Side-chain substitutions in a minibinder against cyanophage Pam3 gp18

The site on this target, a cyanophage baseplate Pam3 plug gp18 domain-containing protein, poses a problem of covering a mostly nonpolar surface. Aromatic and aliphatic side chains project from its strands, bordered by loops, an alanine-rich helix and a few acidic groups. The binder is a 91-residue miniprotein that approaches this surface with two helices, a strand and a loop.

Target sequence: MNVFNVVDYADQQFGTIINGRRVTIRLRYNGTNDRWSFDLSIDDLPVLTGRRIVTGVDLLKPFNFGLGAIFAVAVTPGAVPDRAALPAGTVLLFQASDEEVEAAAA

Starting binder sequence: DNAYSASRVNITLVLPGGTTRTLSAPRKKEDKPGSFRALSKRELALLRRAARGDKRLALILMAAGMIAKAANPDVTEDDFERILRENGFLQ

Structure prediction before any mutation:
Amino acid sequence: MNVFNVVDYADQQFGTIINGRRVTIRLRYNGTNDRWSFDLSIDDLPVLTGRRIVTGVDLLKPFNFGLGAIFAVAVTPGAVPDRAALPAGTVLLFQASDEEVEAAAA
Amino acid sequence: DNAYSASRVNITLVLPGGTTRTLSAPRKKEDKPGSFRALSKRELALLRRAARGDKRLALILMAAGMIAKAANPDVTEDDFERILRENGFLQ
């Protein structure tokens, strides 16, 4: 399971290797809606755009990209994934591998 | 009351159906999470029991467990089980 390091910038991008593929995640904050969203690219091909970040759910559903699950967890009571919470680490973004997701289902 | 709480992490869990619960665990580190350590085989088994077959709850509890371990590097597998029981996730 991996945790993403979110920096204090309204538009940011980071990458990792999952199952031998280059995975790129772009986080964007929209001040009009007070919403964070993310875009996902696999081997530089955009596959998901504008997925809103909320806590407690697999943010990749209903799609099957072979990347397991991405989800958000609040570290502080009542925290929501607003502009400050992701960079401050009061809400964290996690990626669980397919193996970890399969083990959780058993 | 500040006398109780300066040294704990409180993780908010959004359950199926939209209700919330809190997992509280001892903290020995600064507020920013440090290195995240992999969950052991026993820790994964405990979390699977605690989730009772709910895949979404299992994932959330795995993340909560990693946060709790990052907040206190001295947590043992016995402490991990105790934390789950104290927070009502195990009987």

All structures and binding effects described here are computed, and however reasonable they seem, none has been measured. Substitutions are always in the binder, and each variant is compared with the parent sequence, meaning the best design up to that point.

1. A63G removes the methyl group of Ala63, which lies in binder helix 2 against target Phe71 and Phe94. Predicted affinity decreases sharply. No reliable bound arrangement emerges, so the cause is uncertain. In this sequence background, the binder may be unable to absorb the lost packing and the added flexibility of glycine.

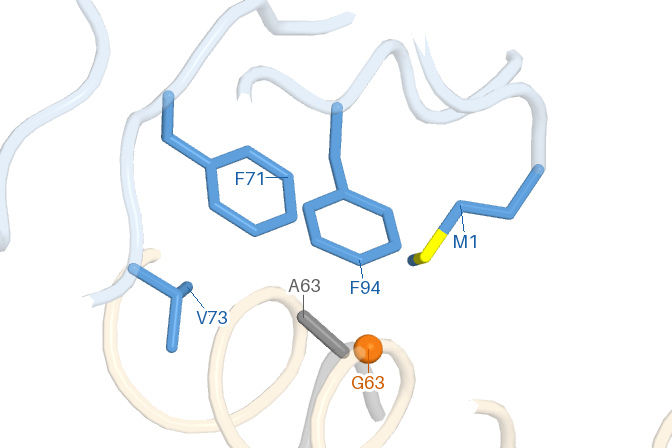
A63G, with the variant laid onto the earlier pose near target Met1, Phe71, Val73 and Phe94; the old side chain is gray, the new one orange and target residues blue. The close-ups each come from a single predicted structure, whose polar contacts are dashed; the text follows the consensus of the predictions, so the two can differ.

2. I67L rearranges Ile67 of helix 2, which sits among target Val73, Val75, Leu92 and Phe94. The substitution is expected to hurt, and the parent sequence stays. The variant cannot be placed on the target with confidence. Because leucine matches isoleucine in size and is similarly nonpolar, the position of the branch probably matters here.

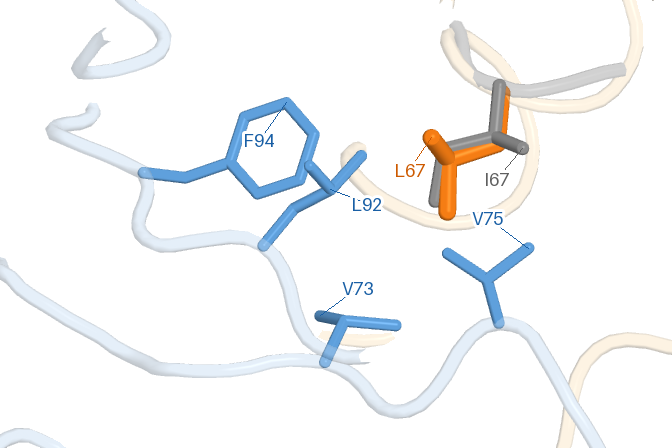
I67L with target Val73, Val75, Leu92 and Phe94.

3. D31I+R56N+A63G alters loop residue Asp31, which has no lasting target contact, and two helix 2 residues: Arg56, which grazes target Gly56 and Val57, and Ala63, which rests on target Phe71 and Phe94. This variant is predicted to bind more tightly and becomes the parent sequence. Binder Ile31 brushes target Val75, Asn56 settles against target Val57, and Gly63 makes only faint contacts. Elsewhere, binder Lys55 forms a salt bridge with target Asp58 and helix 1 gains packing, although contacts with target Val101 are lost. Since A63G alone is unfavorable, one or both companions presumably compensate for it, but their contributions cannot be separated.

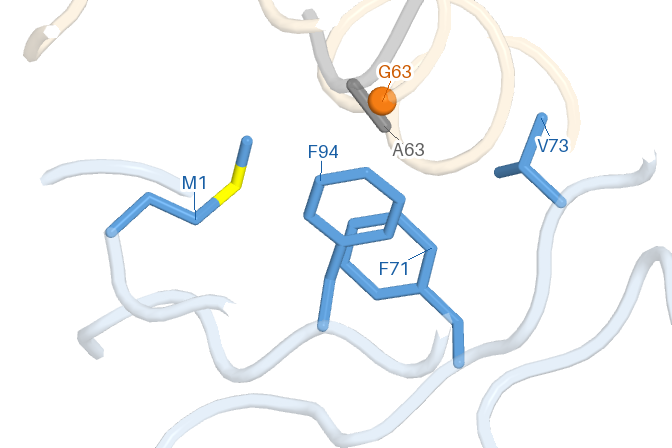
A63G with target Met1, Phe71, Val73 and Phe94.

4. M62L+G63W+I67L changes three helix 2 positions. Binder Met62 contacts target Met1, Glu100 and Ala104, Gly63 lies just within reach of target Phe71 and Phe94, and Ile67 occupies the patch around target Val73. The modelled interaction gets much weaker, with no dependable pose. Tryptophan may be too bulky where the helix passes over the target's aromatic rings, but I67L is already unfavorable alone, and M62L could also contribute.

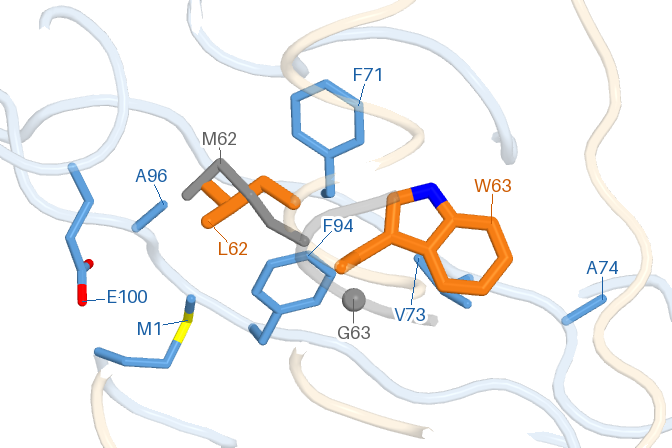
M62L and G63W with target residues including Met1, Phe71, Phe94 and Glu100.

5. I11L modifies Ile11 in binder strand 1, which lightly touches target Val73, Ala74 and Val75. The substitution is predicted to be harmless but brings no clear gain, and it is not kept. Leu11 sits more firmly on target Val75, and binder Lys55 adds packing with target Asp58 and Val101. This peripheral position probably has room for either isomer.

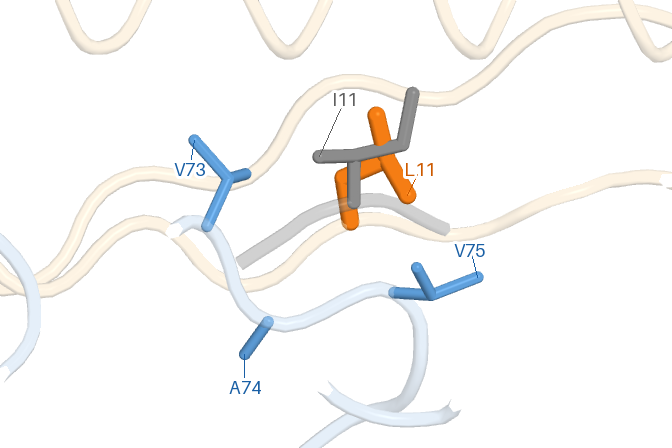
I11L beside target Val73, Ala74 and Val75.

6. A64Y+M66D+I67N replaces three residues in helix 2: Ala64, which skims target Val73; Met66, which lies on target Met1 and Phe94; and Ile67, which meets target Val73, Val75, Leu92 and Phe94. The combination is predicted to be very harmful, and no convincing complex forms in the model. Burying aspartate and asparagine on a nonpolar surface would cost them their hydrogen bonds to water, and tyrosine may add crowding. No single substitution can be blamed.

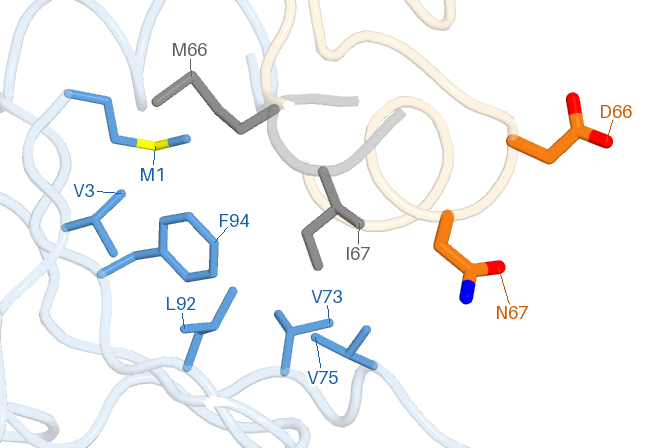
I67N and M66D, with the variant laid onto the earlier pose near target Met1, Val3, Val73, Val75, Leu92 and Phe94.

7. R48V shortens Arg48 in helix 1, which lies along target Ala103, Ala104 and Ala106 and hydrogen-bonds to the backbone of the last. Predicted affinity increases, and the substitution is carried forward. Val48 retains contact with target Ala103, while binder Val14, Lys55 and Leu59 gain packing on target Gly56, Ala104 and Val101, respectively. The salt bridge to target Asp58 is among the contacts lost. A compact nonpolar side chain may suit this alanine-rich stretch better than a long, charged one.

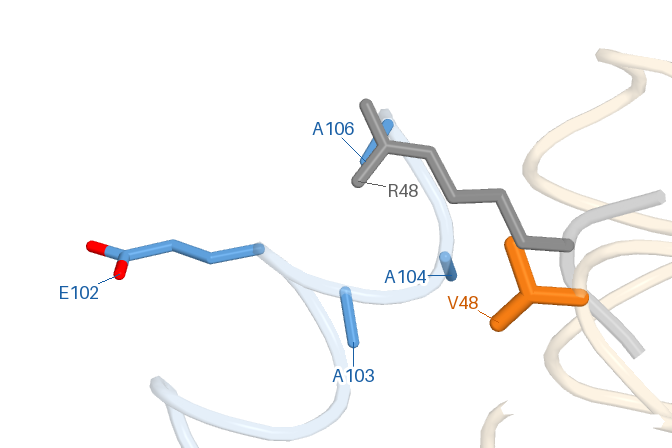
R48V with target Glu102, Ala103, Ala104 and Ala106.

8. N10M replaces Asn10 of strand 1, which rests on target Pro77. The variant is predicted to bind more weakly. Met10 keeps the proline contact and makes a backbone hydrogen bond with target Val75, but the backbone bond between binder Thr12 and target Ala74 disappears, as does packing by binder Val14 and Val48. The strand appears to settle differently, and gains at binder Asn56 and Ile60 seem not to repay the losses.

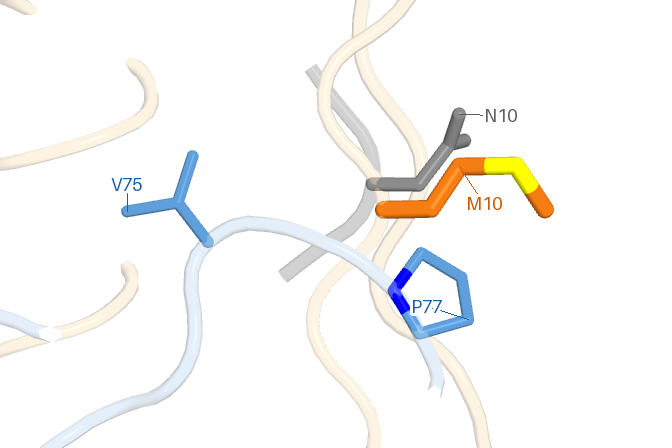
N10M with target Val75 and Pro77.

9. V14K+M62Y+I67N alters Val14 in strand 1, which contacts target Gly56, together with helix 2 residues Met62, on target Met1 and Ala104, and Ile67, on the patch around target Val73. Predicted affinity decreases greatly. The binder adopts a different pose, in which Lys14 and Tyr62 have no stable partners and Asn67 only grazes target Glu99. Loss of nonpolar packing at position 67 is a plausible cause, though it is not tested alone here.

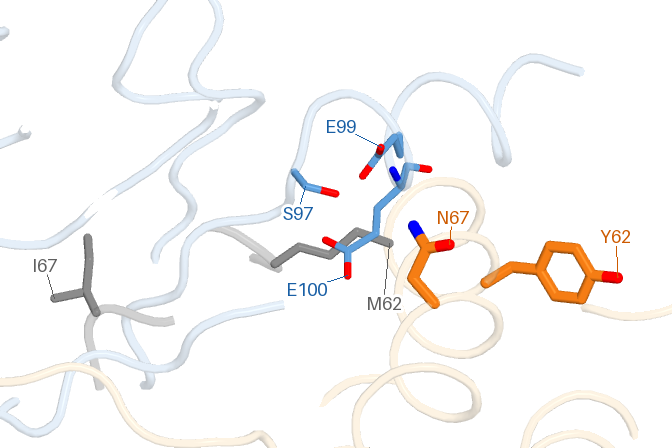
I67N and M62Y, with the old binder laid onto the new pose near target Ser97, Glu99 and Glu100.

10. T12F puts an aromatic ring at Thr12 in strand 1, whose backbone pairs with that of target Ala74. This is expected to hurt severely. The binder sits differently on the target, and Phe12 makes no consistent contact with it. Phenylalanine could in principle form the same backbone bond, so the effect is probably indirect, through its bulk or the loss of threonine's strand-favoring branch.

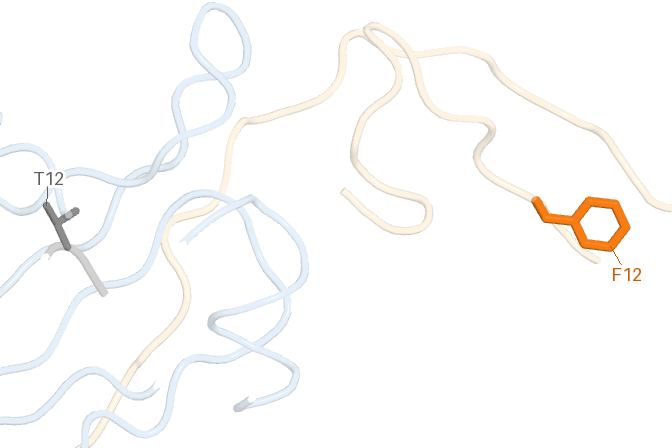
T12F, with the old binder laid onto the new pose and no target residue near enough to draw.

11. K55R exchanges one positive side chain for another in helix 2, where Lys55 lies against target Ala104 and Ala105. Predicted affinity is essentially unchanged, and the parent sequence keeps lysine. Arg55 forms a salt bridge with target Asp58 in place of the alanine contacts, and binder Leu59 reaches target Ala69. The ion pair and the lost packing may roughly cancel.

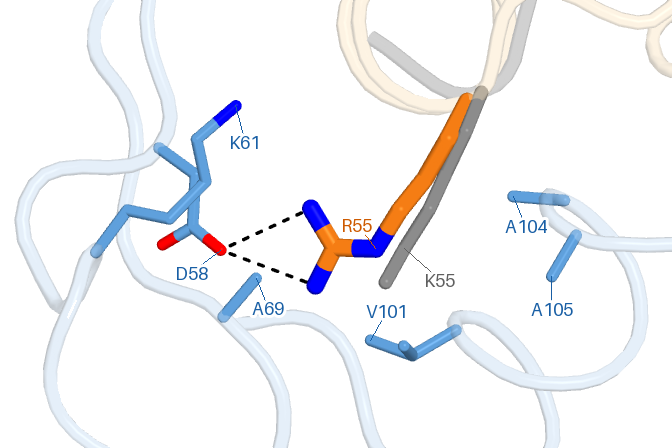
K55R with target residues including Asp58, Ala69, Ala104 and Ala105.

12. I60Q introduces an amide at Ile60 of helix 2, which contacts target Gly56. The modelled interaction gets stronger, making this variant the parent sequence. Gln60 lies against target Phe71, and the pose shifts so that binder Pro33, Phe36 and Lys55 reach target Ala88, Val75 and Val101, respectively. Strand 1 gives up its contacts with target Pro77 and Gly56 and its backbone bond to target Ala74. The benefit may come from reseating the whole binder more than from the amide itself.

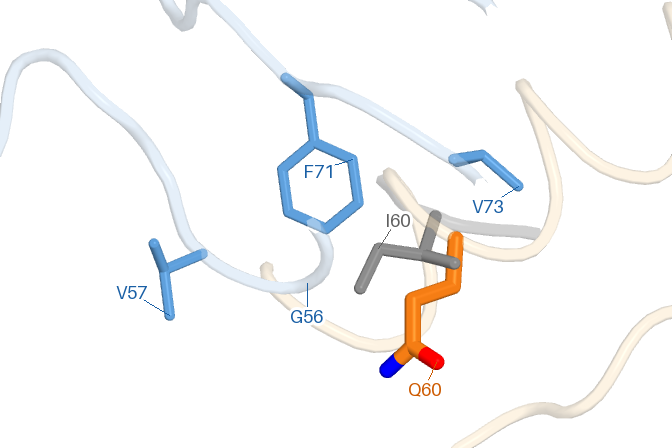
I60Q with target Gly56, Val57, Phe71 and Val73.

13. M62Q places a polar group of similar length at Met62 in helix 2, which now touches target Met1, Phe94 and Glu100. The substitution is predicted to be harmful. Of those partners, Gln62 keeps only Met1. The pose shifts, restoring the strand 1 contacts while binder Pro33 and Phe36 lose their new ones. An amide is probably a poorer match than methionine's thioether for the ring of target Phe94.

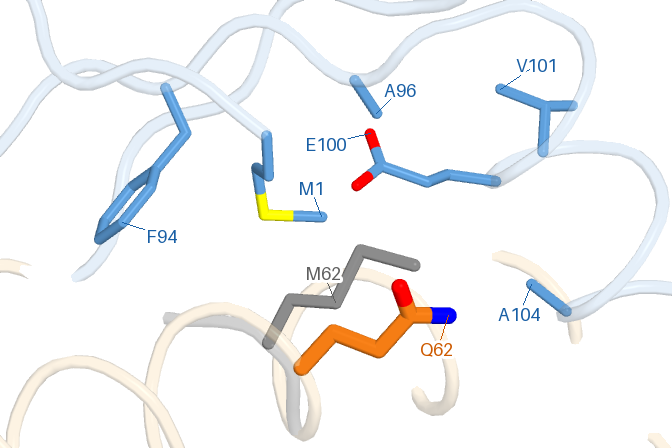
M62Q with target residues including Met1, Phe94 and Glu100.

14. L59F enlarges Leu59, a helix 2 residue seated on target Ala69 and Phe71. Predicted affinity decreases. Phe59 keeps both partners and adds target Ala96, Ser97 and Val101, yet binder Phe36, Lys55 and Met62 lose target Val75, Val101 and Met1, respectively. The ring may win its own contacts at the expense of the surrounding fit.

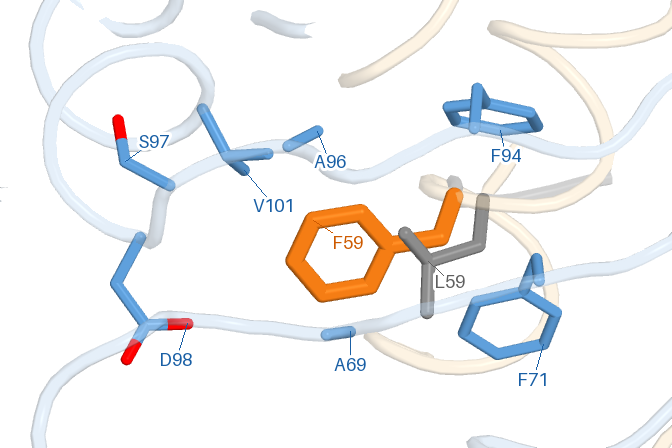
L59F with target residues including Ala69, Phe71, Ala96, Ser97 and Val101.

15. L59M gives the same leucine, on target Ala69 and Phe71, a longer and unbranched replacement. The modelled interaction gets weaker. Met59 extends to target Phe94, Ala96 and Val101, while binder Phe36 again loses target Val75. Both replacements touch more of the target and fare worse, which suggests that leucine's shorter reach suits this seating of the binder.

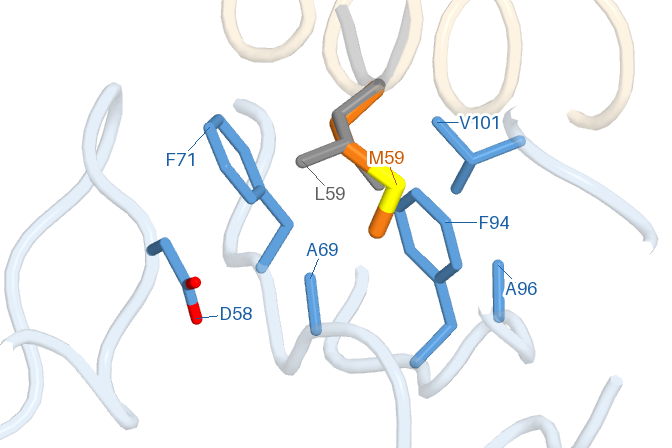
L59M with target Asp58, Ala69, Phe71, Phe94, Ala96 and Val101.

16. K55L+N56F+M62Y changes three residues of helix 2. Binder Lys55 pairs with target Asp58 and touches target Val101, Asn56 hydrogen-bonds to the backbone of target Gly56 and touches target Phe71, and Met62 contacts target Met1, Phe94 and Glu100. The variant is predicted to bind about as tightly as the parent sequence, which is retained. Leu55 lies on target Val101, Ala104 and Ala105, Phe56 covers target Gly56 through Asp58 and Phe71, and Tyr62 keeps only target Met1. The pose shifts toward strand 1 contacts. New nonpolar packing may offset the lost polar bonds, although the individual effects are unresolved.

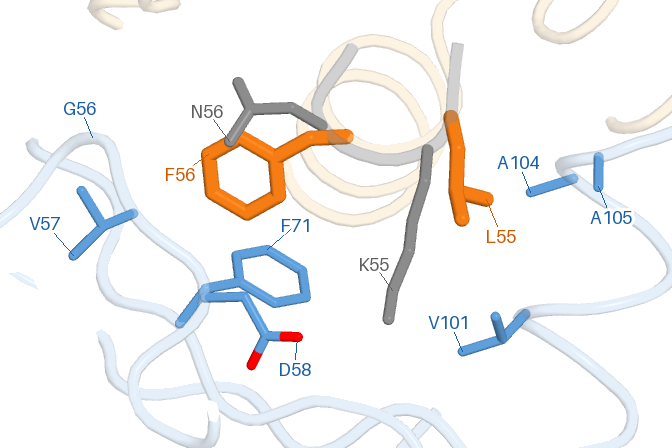
N56F and K55L with target Gly56, Val57, Asp58, Phe71, Val101, Ala104 and Ala105.

17. Q60F puts a ring at Gln60 in helix 2, next to target Phe71. The substitution is expected to hurt and is not kept. Phe60 touches target Gly56, Val57 and Phe71, and the pose shifts, engaging strand 1 while binder Pro33 and Phe36 lose target Ala88 and Val75. Isoleucine at this position also lacks those loop contacts, so glutamine may permit a seating that the two nonpolar residues do not.

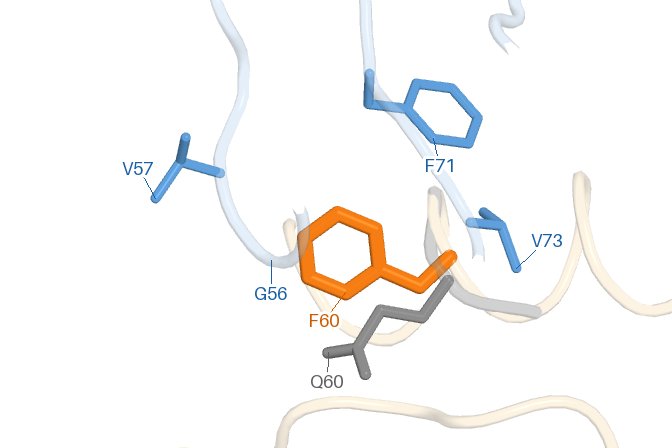
Q60F with target Gly56, Val57, Phe71 and Val73.

The best design overall is variant 12, which carries D31I+R48V+R56N+I60Q+A63G. It is predicted to bind far more tightly than the starting binder, and its interface is modelled with confidence.

Final binder sequence: DNAYSASRVNITLVLPGGTTRTLSAPRKKEIKPGSFRALSKRELALLVRAARGDKNLALQLMGAGMIAKAANPDVTEDDFERILRENGFLQ

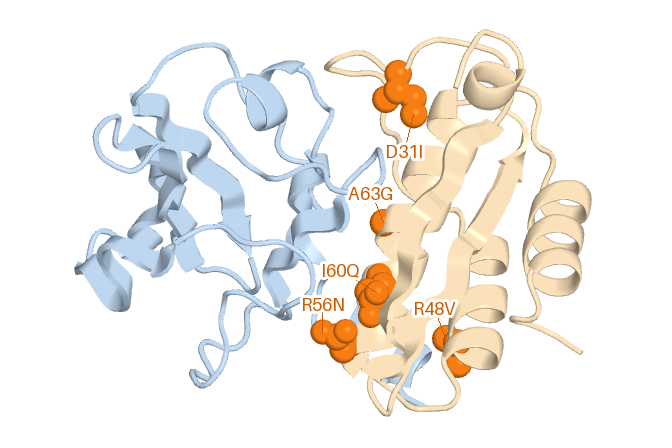
The final complex, with the target pale blue, the binder pale orange and side chains that differ from the start shown as orange spheres.

The predictions favor a binder whose helix 2 lays medium-sized nonpolar side chains across the target's strands. Binder Leu59 covers target Ala69 and Phe71, Met62 and Met66 share target Met1 and Phe94, and Ile67 sits on target Val73 and Val75. Every variant that replaces Ile67 fares worse, even with leucine. Around this core, the predictions prefer glutamine at binder position 60 beside target Phe71 and valine at position 48 against the target's alanine-rich helix. Binder loop residues Pro33 and Phe36 extend the interface to target Ala88, Val3, Val75 and Leu92.

Binder Asn56 and Gly63 are supported only as a set with Ile31. Position 55 is more permissive, accepting lysine, arginine or, alongside other substitutions, leucine, so the salt bridge to target Asp58 appears optional. The predictions argue against glutamine at binder position 62, longer side chains at 59, phenylalanine at 12 or 60 and methionine at 10. Combined substitutions also cast doubt on polar groups at 66 and 67 and on tryptophan at 63. On this surface, a side chain that preserves the fit of its neighbors tends to be favored over one that simply touches more of the target.